The target is a transcriptional regulator from Pseudoxanthomonas japonensis.

Target sequence: MGNEREKFSQRLANAMQQAGYDVRPKVLFNLFNSHYRGRSVTFQTTSRWLAGKAIPAQDKLQVIASVLGVEPHALRYGSSARSRVAETQAVWPAGVGSRDRHVIDAFLRLPQRKREVVGELVKLLSSEA

Starting binder sequence: HSSLSREALEAVARIARRRLAEGLVPGFEDEENDLIAHIRPDPVNAELGIYEVEIYRLGSDSPIPVATIYVRKEQ

Computed backbone of the complex, before any changes:
């Protein structure tokens, strides 16, 4: 029961981080209420979303997903099938930790232009000093 | 003034360190002390594994934390 709410809070925090926001309830509070056309939520409401104590109703979930640039279904239920498939389909060399996997996954989600920039940086850093 | 007892702060710090070690971020409630806490990397010291923990009263609509503490992720 509580595991689902905690998993949502982790996905929410990750989505905020990937969108470039500080993962703070105050930040989520301001973002949501400036974009939601219905009655504003309280600070406590956004704090509880990030603490894994509540999951927003569908209309609020769609606003959050839109603001953060993610799919509402993935935010609510996770893309665990996609994440697990990507992880199981990828051949991870021995010693690749979760931090490195996150970096690689983030790289793969970049637009082509940005991937090219990162690739050039990696090439430069990999060359002899 | 909404200061917290040392014991309450220490309890929150212990819970935060455990949750960081288990990968259970970003936040939690401590119902015994009527608190809710939110964890994020300290932007100055993130490379050292230091996290900022902002603490609020449960049920408070104030966006100002009653305390802010810093914890290191346990190995």
């Amino acid at each position: 029961m509580g595991n689902e709410r905690e998993k949502f809070s982790q996905r929410l925090a990750n989505a905020m981080q990937q969108a470039g926001y500080d993962v703070r309830p105050k930040v989520l509070f301001n973002l949501f209420n400036s974009h939601y056309r219905g009655r504003s939520v309280t600070f406590q409401t956004t704090s509880r979303w990030l603490a894994g104590k509540a999951i927003p109703a569908q209309d609020k979930l769609q606003v959050i997903a839109s603001v953060l640039g993610v799919e509402p279904h993935a935010l609510r239920y996770g893309s665990s099938a996609r994440s697990r498939v990507a992880e199981t389909q990828a051949v991870w060399p021995a010693g690749v930790g979760s931090r490195d996997r996150h970096v690689i996954d983030a790289f793969l989600r970049l637009p082509q232009r940005k991937r090219e920039v990162v690739g050039e940086l990696v090439k430069l850093l990999s060359s002899e000093a | 003034h909404s200061s917290l007892s040392r014991e309450a702060l220490e309890a929150v710090a212990r819970i935060a360190r455990r949750r960081l070690a288990e990968g259970l971020v970003p936040g939690f409630e401590d119902e015994e002390n009527d608190l809710i806490a939110h964890i994020r990397p300290d932007p100055v010291n993130a490379e050292l594994g230091i996290y900022e923990v902002e603490i609020y009263r449960l049920g408070s609509d104030s966006p100002i934390p009653v305390a802010t503490i810093y914890v290191r992720k346990e190995q």

All structures and effects described here are predictions from a structural model, plausible but unverified by experiment.

## Mutant 1

The variant with G to S at position 27, E to L at 29 and S to R at 62 is predicted to bind the target far worse than the starting design, which remains the template. No reliable complex is modelled. Leucine cannot keep the salt bridge from binder E29, on the first strand, to target R48. This is a plausible cause, although strand residue G27 and loop residue S62 change with it.

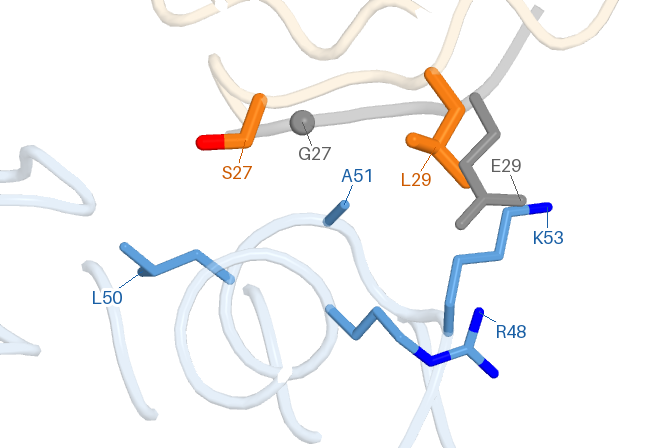
E to L at 29 and G to S at 27 with target R48, L50, A51 and K53 (old side chains gray, new orange, target blue). In every panel, a dashed line is a polar contact in that particular model; the discussion ignores those that don't recur across predictions.

## Mutant 2

If L to K at position 24 and S to D at 62 are made, binding is expected to be comparable. Both loop positions only graze the target, 24 at E6 and 62 at F43, and the new charges form no salt bridges. The template is unchanged.

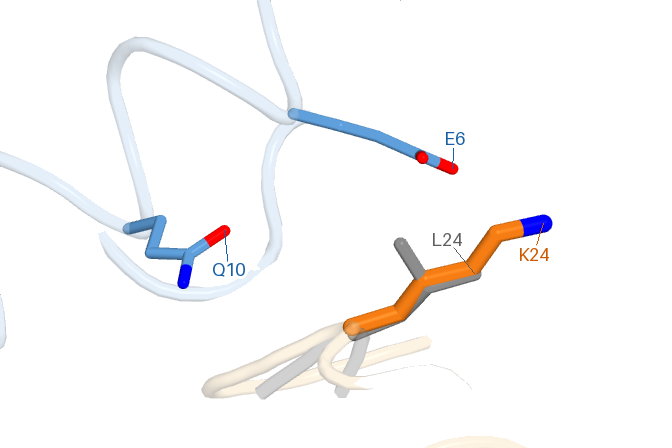
L to K at 24 with target E6 and Q10.

## Mutant 3

For the variant with P to T at position 26, the predicted strength of binding grows, and it becomes the template. In this loop, proline lies against target S9, Q10, A13 and L50, whereas threonine keeps only S9 and Q10. The contacts do not explain the gain.

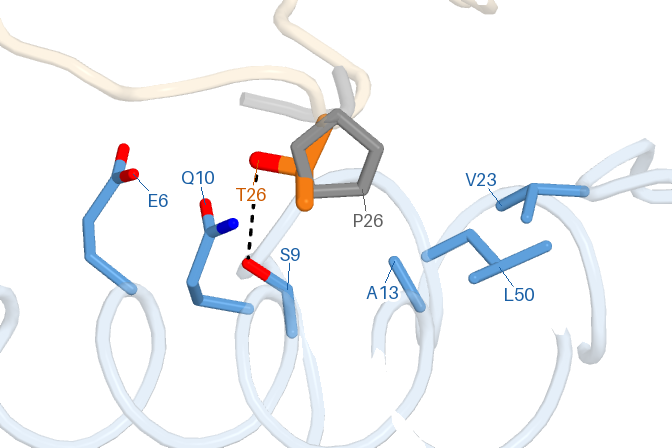
P to T at 26 with target S9, Q10, A13 and L50.

## Mutant 4

The variant with V to I at position 25, T to P at 26, R to E at 40 and I to D at 64, all in loops, is expected to bind less tightly than the template, which is retained. Glutamate at 40 might seem to suit nearby target R24 better than arginine does, but no dependable pose emerges to show which substitution is costly.

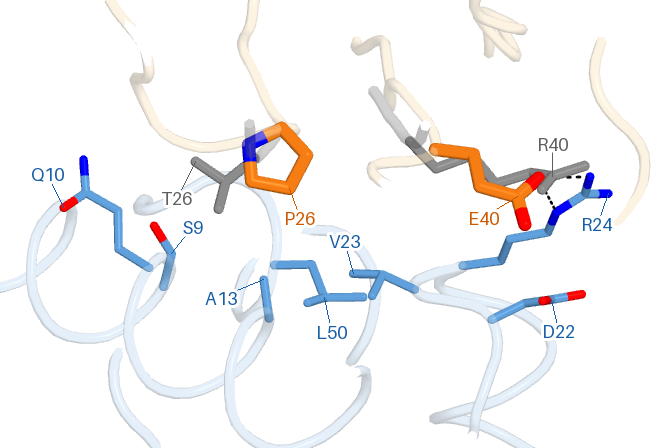
R to E at 40 and T to P at 26 with target S9, Q10, D22 and R24.

## Mutant 5

The variant with D to N at position 61, S to A at 62 and P to S at 63 is predicted to bind worse and is dropped. The loop still touches target T42 and F43, but N61 lacks the hydrogen bond that aspartate makes to the backbone of target Q44. A neutral amide may be the poorer acceptor here, though this substitution is not isolated.

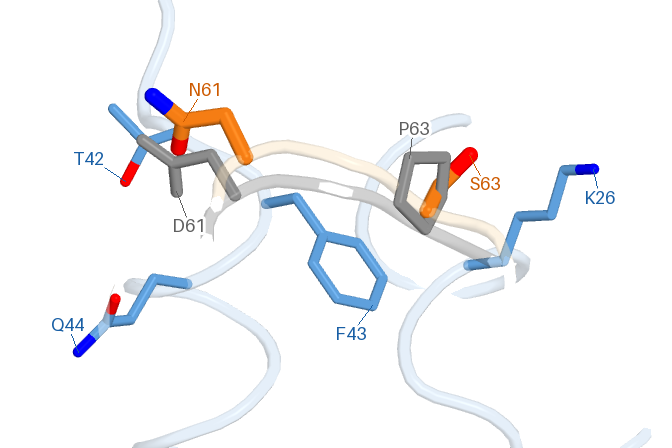
D to N at 61 and P to S at 63 with target T42, F43 and Q44.

## Mutant 6

If S to T at position 62 is made, binding is expected to be much the same, and the template stands. Either side chain merely brushes target F43, so the added methyl group appears to have little to do.

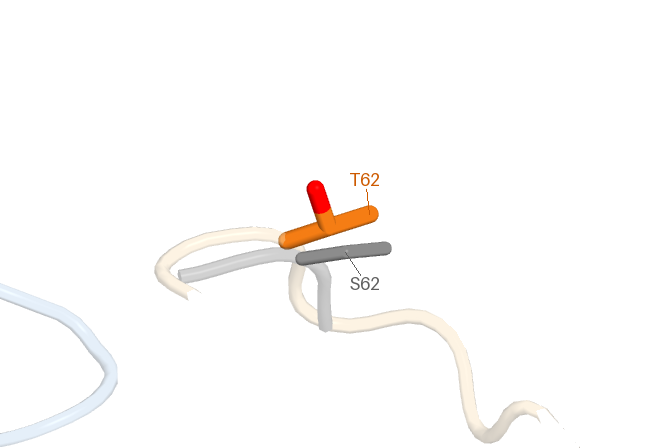
S to T at 62, with no target residue close enough to be drawn.

## Mutant 7

With R to N at position 19 and Y to M at 56, the predicted strength of binding shrinks sharply, and the template is kept. The complex cannot be placed with confidence. Asparagine cannot replace the salt bridge from helix residue R19 to target E6, and methionine lacks the ring that Y56, on the third strand, sets against target P25 and F43. Either loss could be responsible.

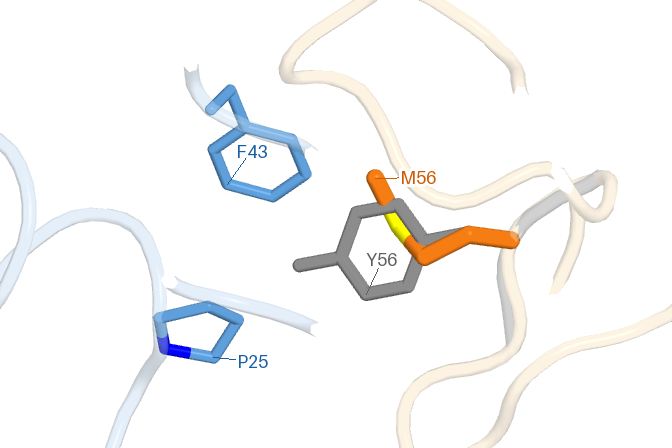
Y to M at 56, laid onto the earlier design's pose, with target P25 and F43.

## Mutant 8

The variant with L to K at position 24, D to S at 42, E to D at 47 and S to D at 62 is predicted to bind more tightly, and it becomes the template. None of these loop residues makes a firm target contact, but binder R40 gains a salt bridge to target D22. Since the substitutions at 24 and 62 make little difference in mutant 2, those at 42 and 47 may matter, perhaps because removing the acidic D42 frees R40.

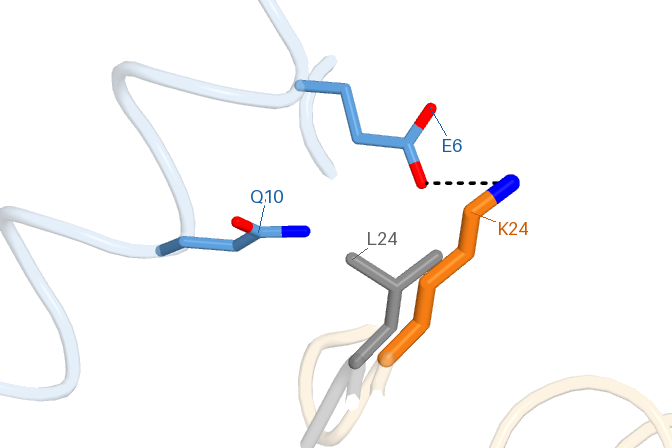
L to K at 24 with target E6 and Q10.

## Mutant 9

The variant with T to V at position 26, E to W at 29, Y to M at 56 and G to S at 59 is predicted to bind far worse and is discarded. Its pose is unreliable. It again removes the charge that pairs with target R48 and the ring that meets target P25 and F43, but neither loss can be separated from the loop changes at 26 and 59.

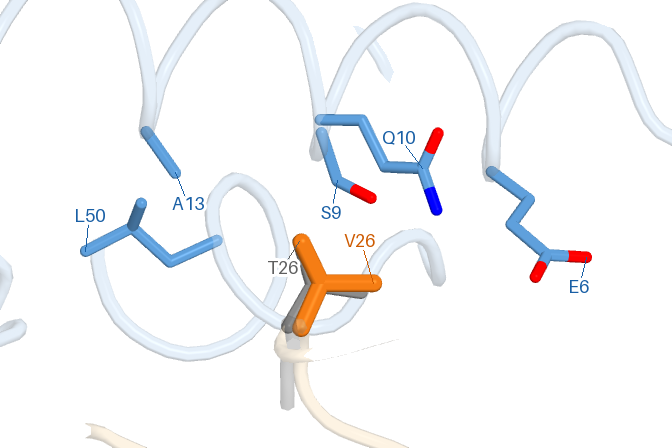
T to V at 26 with target S9, Q10, A13 and L50.

## Mutant 10

If K to S at position 24 and F to L at 28, on the first strand, are made, binding is expected to be poorer, so the template stays. Binder S24 gains a backbone hydrogen bond to target Q10, and binder T26 bonds to target S9 and L50. However, the backbone hydrogen bond between binder G27 and target L50 is lost, and binder R19 approaches the like charge of target K53, which may outweigh the gains.

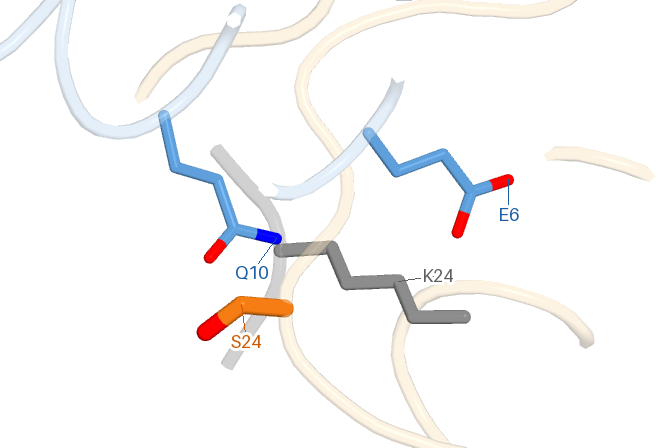
K to S at 24 with target E6 and Q10.

## Mutant 11

With K to M at position 24, I to D at 36 and S to A at 60, the predicted strength of binding falls steeply, and the template is kept. No credible pose is obtained. The two loop positions barely reach the target, whereas I36, on the second strand, rests on target A51. Placing a charge at this nonpolar contact is the likeliest cause.

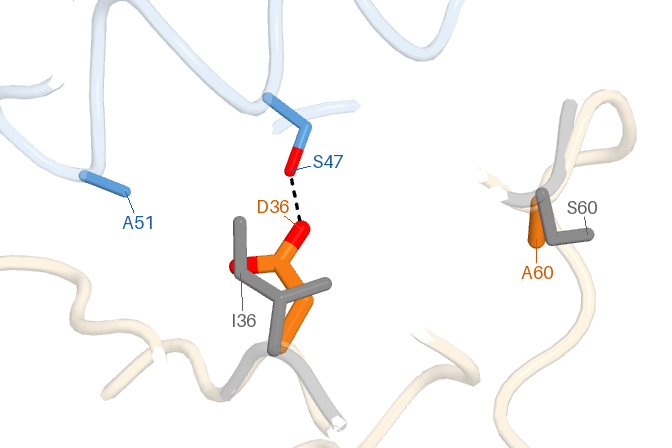
I to D at 36 and S to A at 60 with target S47 and A51.

## Mutant 12

The variant with T to P at position 26, R to Q at 40 and P to E at 63 is expected to bind much less tightly, and it is not kept. Binder Q40 escapes the repulsion from target R24 but loses the salt bridge to target D22. Binder E63 keeps target F43 and trades K26 for F29. Binder P26 has no steady contact, and neighbouring G27 loses its bond to target L50, so the cost may be shared among several sites.

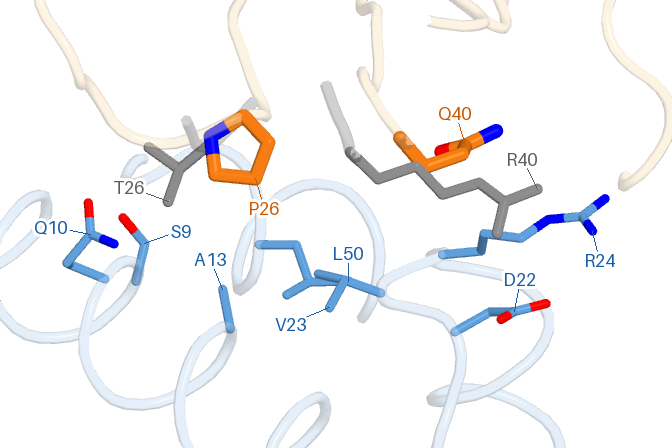
R to Q at 40 and T to P at 26 with target S9, Q10, D22 and R24.

## Mutant 13

The variant with S to Y at position 3, T to P at 26, R to Y at 40 and N to L at 45 is predicted to bind far worse, leaving the template in place. Of these loop positions, only 26 and 40 contact the target in the template. Tyrosine cannot form the salt bridge to target D22, but without a trustworthy pose the cause remains open.

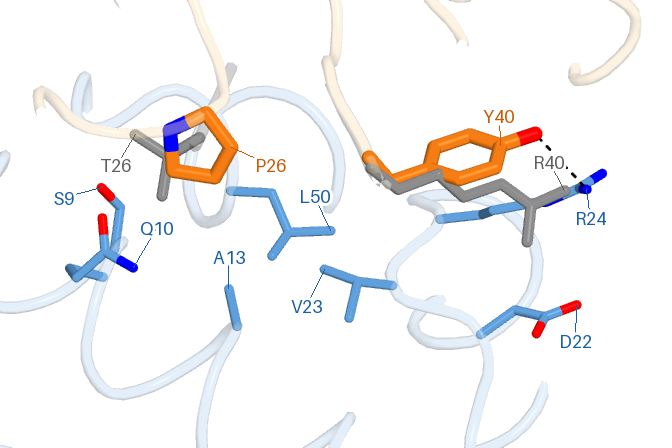
R to Y at 40 and T to P at 26 with target S9, Q10, D22 and R24.

## Mutant 14

If E to H at position 29 is made, binding is expected to be poorer, and glutamate is retained. Histidine still lies against target K53 and adds a hydrogen bond to it, but the salt bridge to target R48 disappears. This single substitution suggests that the basic patch needs a negative charge, in line with mutants 1 and 9.

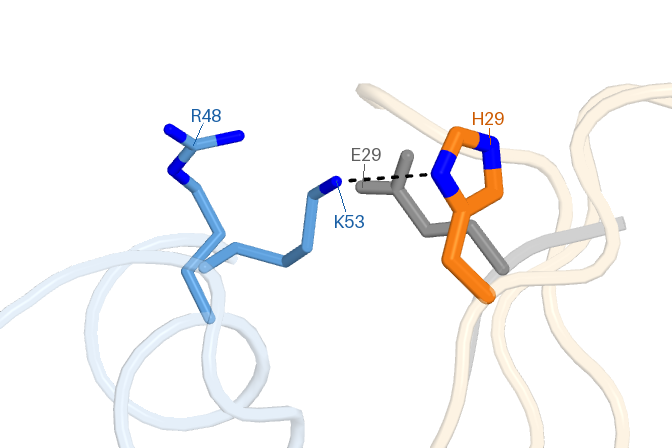
E to H at 29 with target R48 and K53.

## Mutant 15

With S to P at position 2, V to A at 25 and R to M at 40, the predicted strength of binding grows, giving a new template. Methionine gives up the salt bridge to target D22 but lies along target V23 and R24 without repulsion. Binder E52 now pairs with R24, and binder P41 meets target Q17 and V23. Binder A25 settles on target E6 and Q10, while T26 and G27 lose their contacts with target S9, Q10 and L50. Position 2 stays clear of the target. Charge removal alone may not explain the gain, since mutant 12 also has a neutral residue at 40.

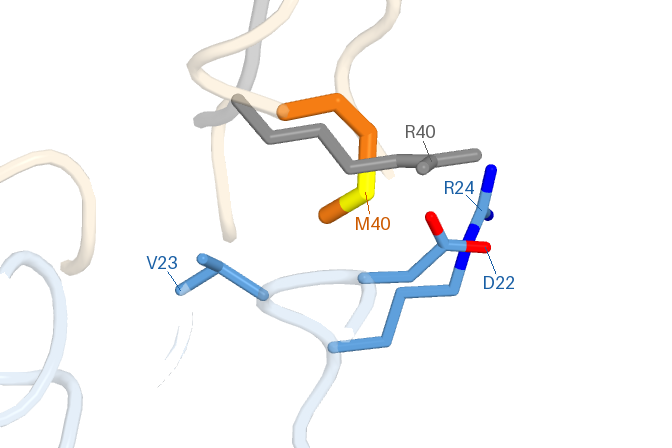
R to M at 40 with target D22, V23 and R24.

## Mutant 16

The variant with T to P at position 26 and D to K at 34 is expected to bind more tightly, and it becomes the template. Proline rests on target A13, which threonine only skims, while position 34, on the second strand, makes no steady contact. Binder A25 gains a backbone hydrogen bond to target E6, and binder S42 bonds to target Q17. Proline is outdone by threonine in mutant 3 and is present in the rejected mutants 4, 12 and 13, so any value it has probably depends on context, perhaps on A25.

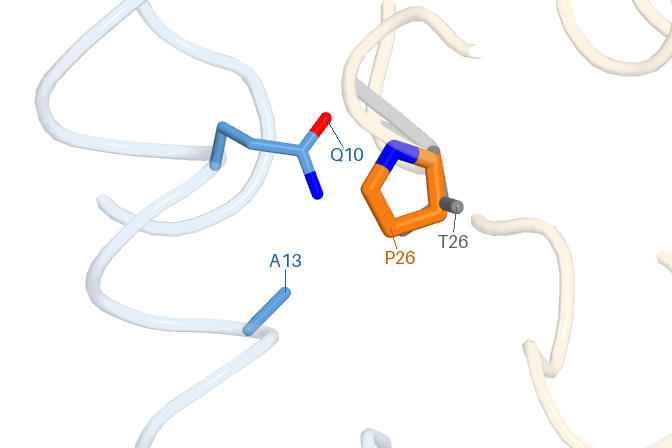
T to P at 26 with target Q10 and A13.

## Mutant 17

The variant with I to D at position 64 is predicted to bind worse, and the template is unchanged. Isoleucine in this loop has no steady target contact, whereas aspartate forms a salt bridge to target K26. The contacts do not account for the decline, and a new ion pair evidently need not help.

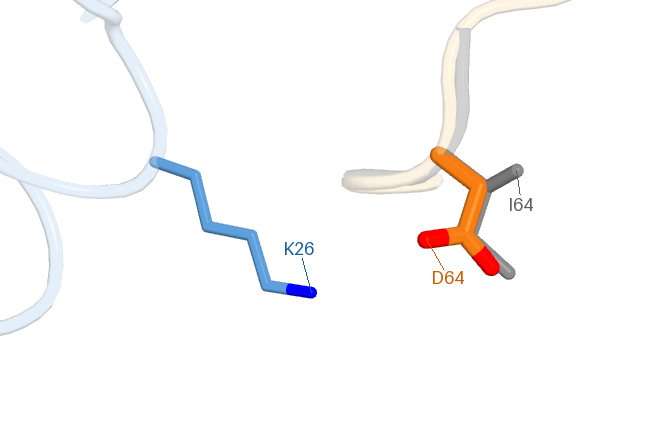
I to D at 64 with target K26.

## Mutant 18

If S to E at position 3, R to L at 17 and I to D at 64 are made, binding is expected to be better, and all three are kept. Binder D64 again pairs with target K26, while loop residue E3 and helix residue L17 make no steady target contact. Binder A25 moves from target S9 and Q10 to A51, binder P26 meets target L50, and binder G27 regains its backbone bond to L50. Because aspartate at 64 is unfavorable alone, the other substitutions appear to help indirectly.

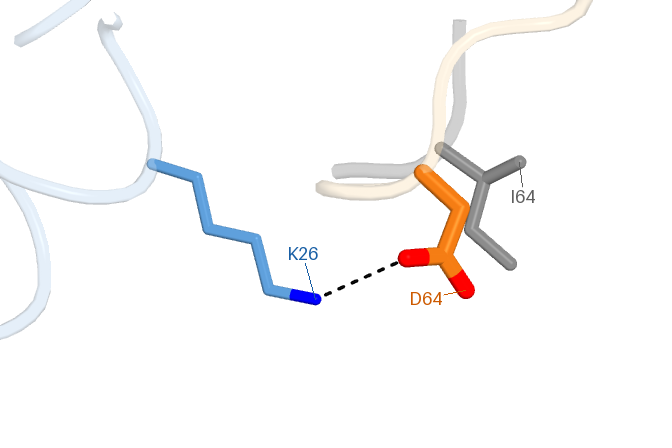
I to D at 64 with target K26.

## Final design and target preferences

Mutant 18 is the best design overall and is predicted to bind far better than the starting design.

Final binder sequence: HPELSREALEAVARIALRRLAEGKAPGFEDEENKLIAHIMPSPVNADLGIYEVEIYRLGSDDPDPVATIYVRKEQ

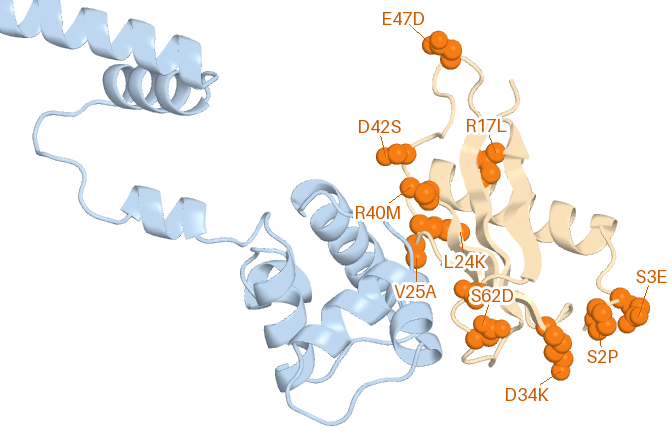
The whole final complex, with the target pale blue, the binder pale orange and side chains that differ from the start as orange spheres.

The predictions favor acidic binder residues facing the target's basic ones: E29 against R48, E52 and E54 against R24, and, in the right context, D64 against K26. Binder R19 supplies the opposite pairing with target E6.

They also favor an aromatic Y56 on target P25 and F43, a nonpolar I36, and M40 alongside target R24. Binder H38, never varied, contacts target P25, S47 and L50. The compact A25, P26 and G27 segment offers backbone hydrogen bonds to target E6 and L50, while binder S42 and D61 bond to target Q17 and the Q44 backbone. Position 62 tolerates small polar or acidic residues.

The predictions disfavor removing the charge at 29. Less certainly, since these changes come only in combinations, they disfavor a charge at 36, loss of R19 or Y56, and replacement of D61 or P63.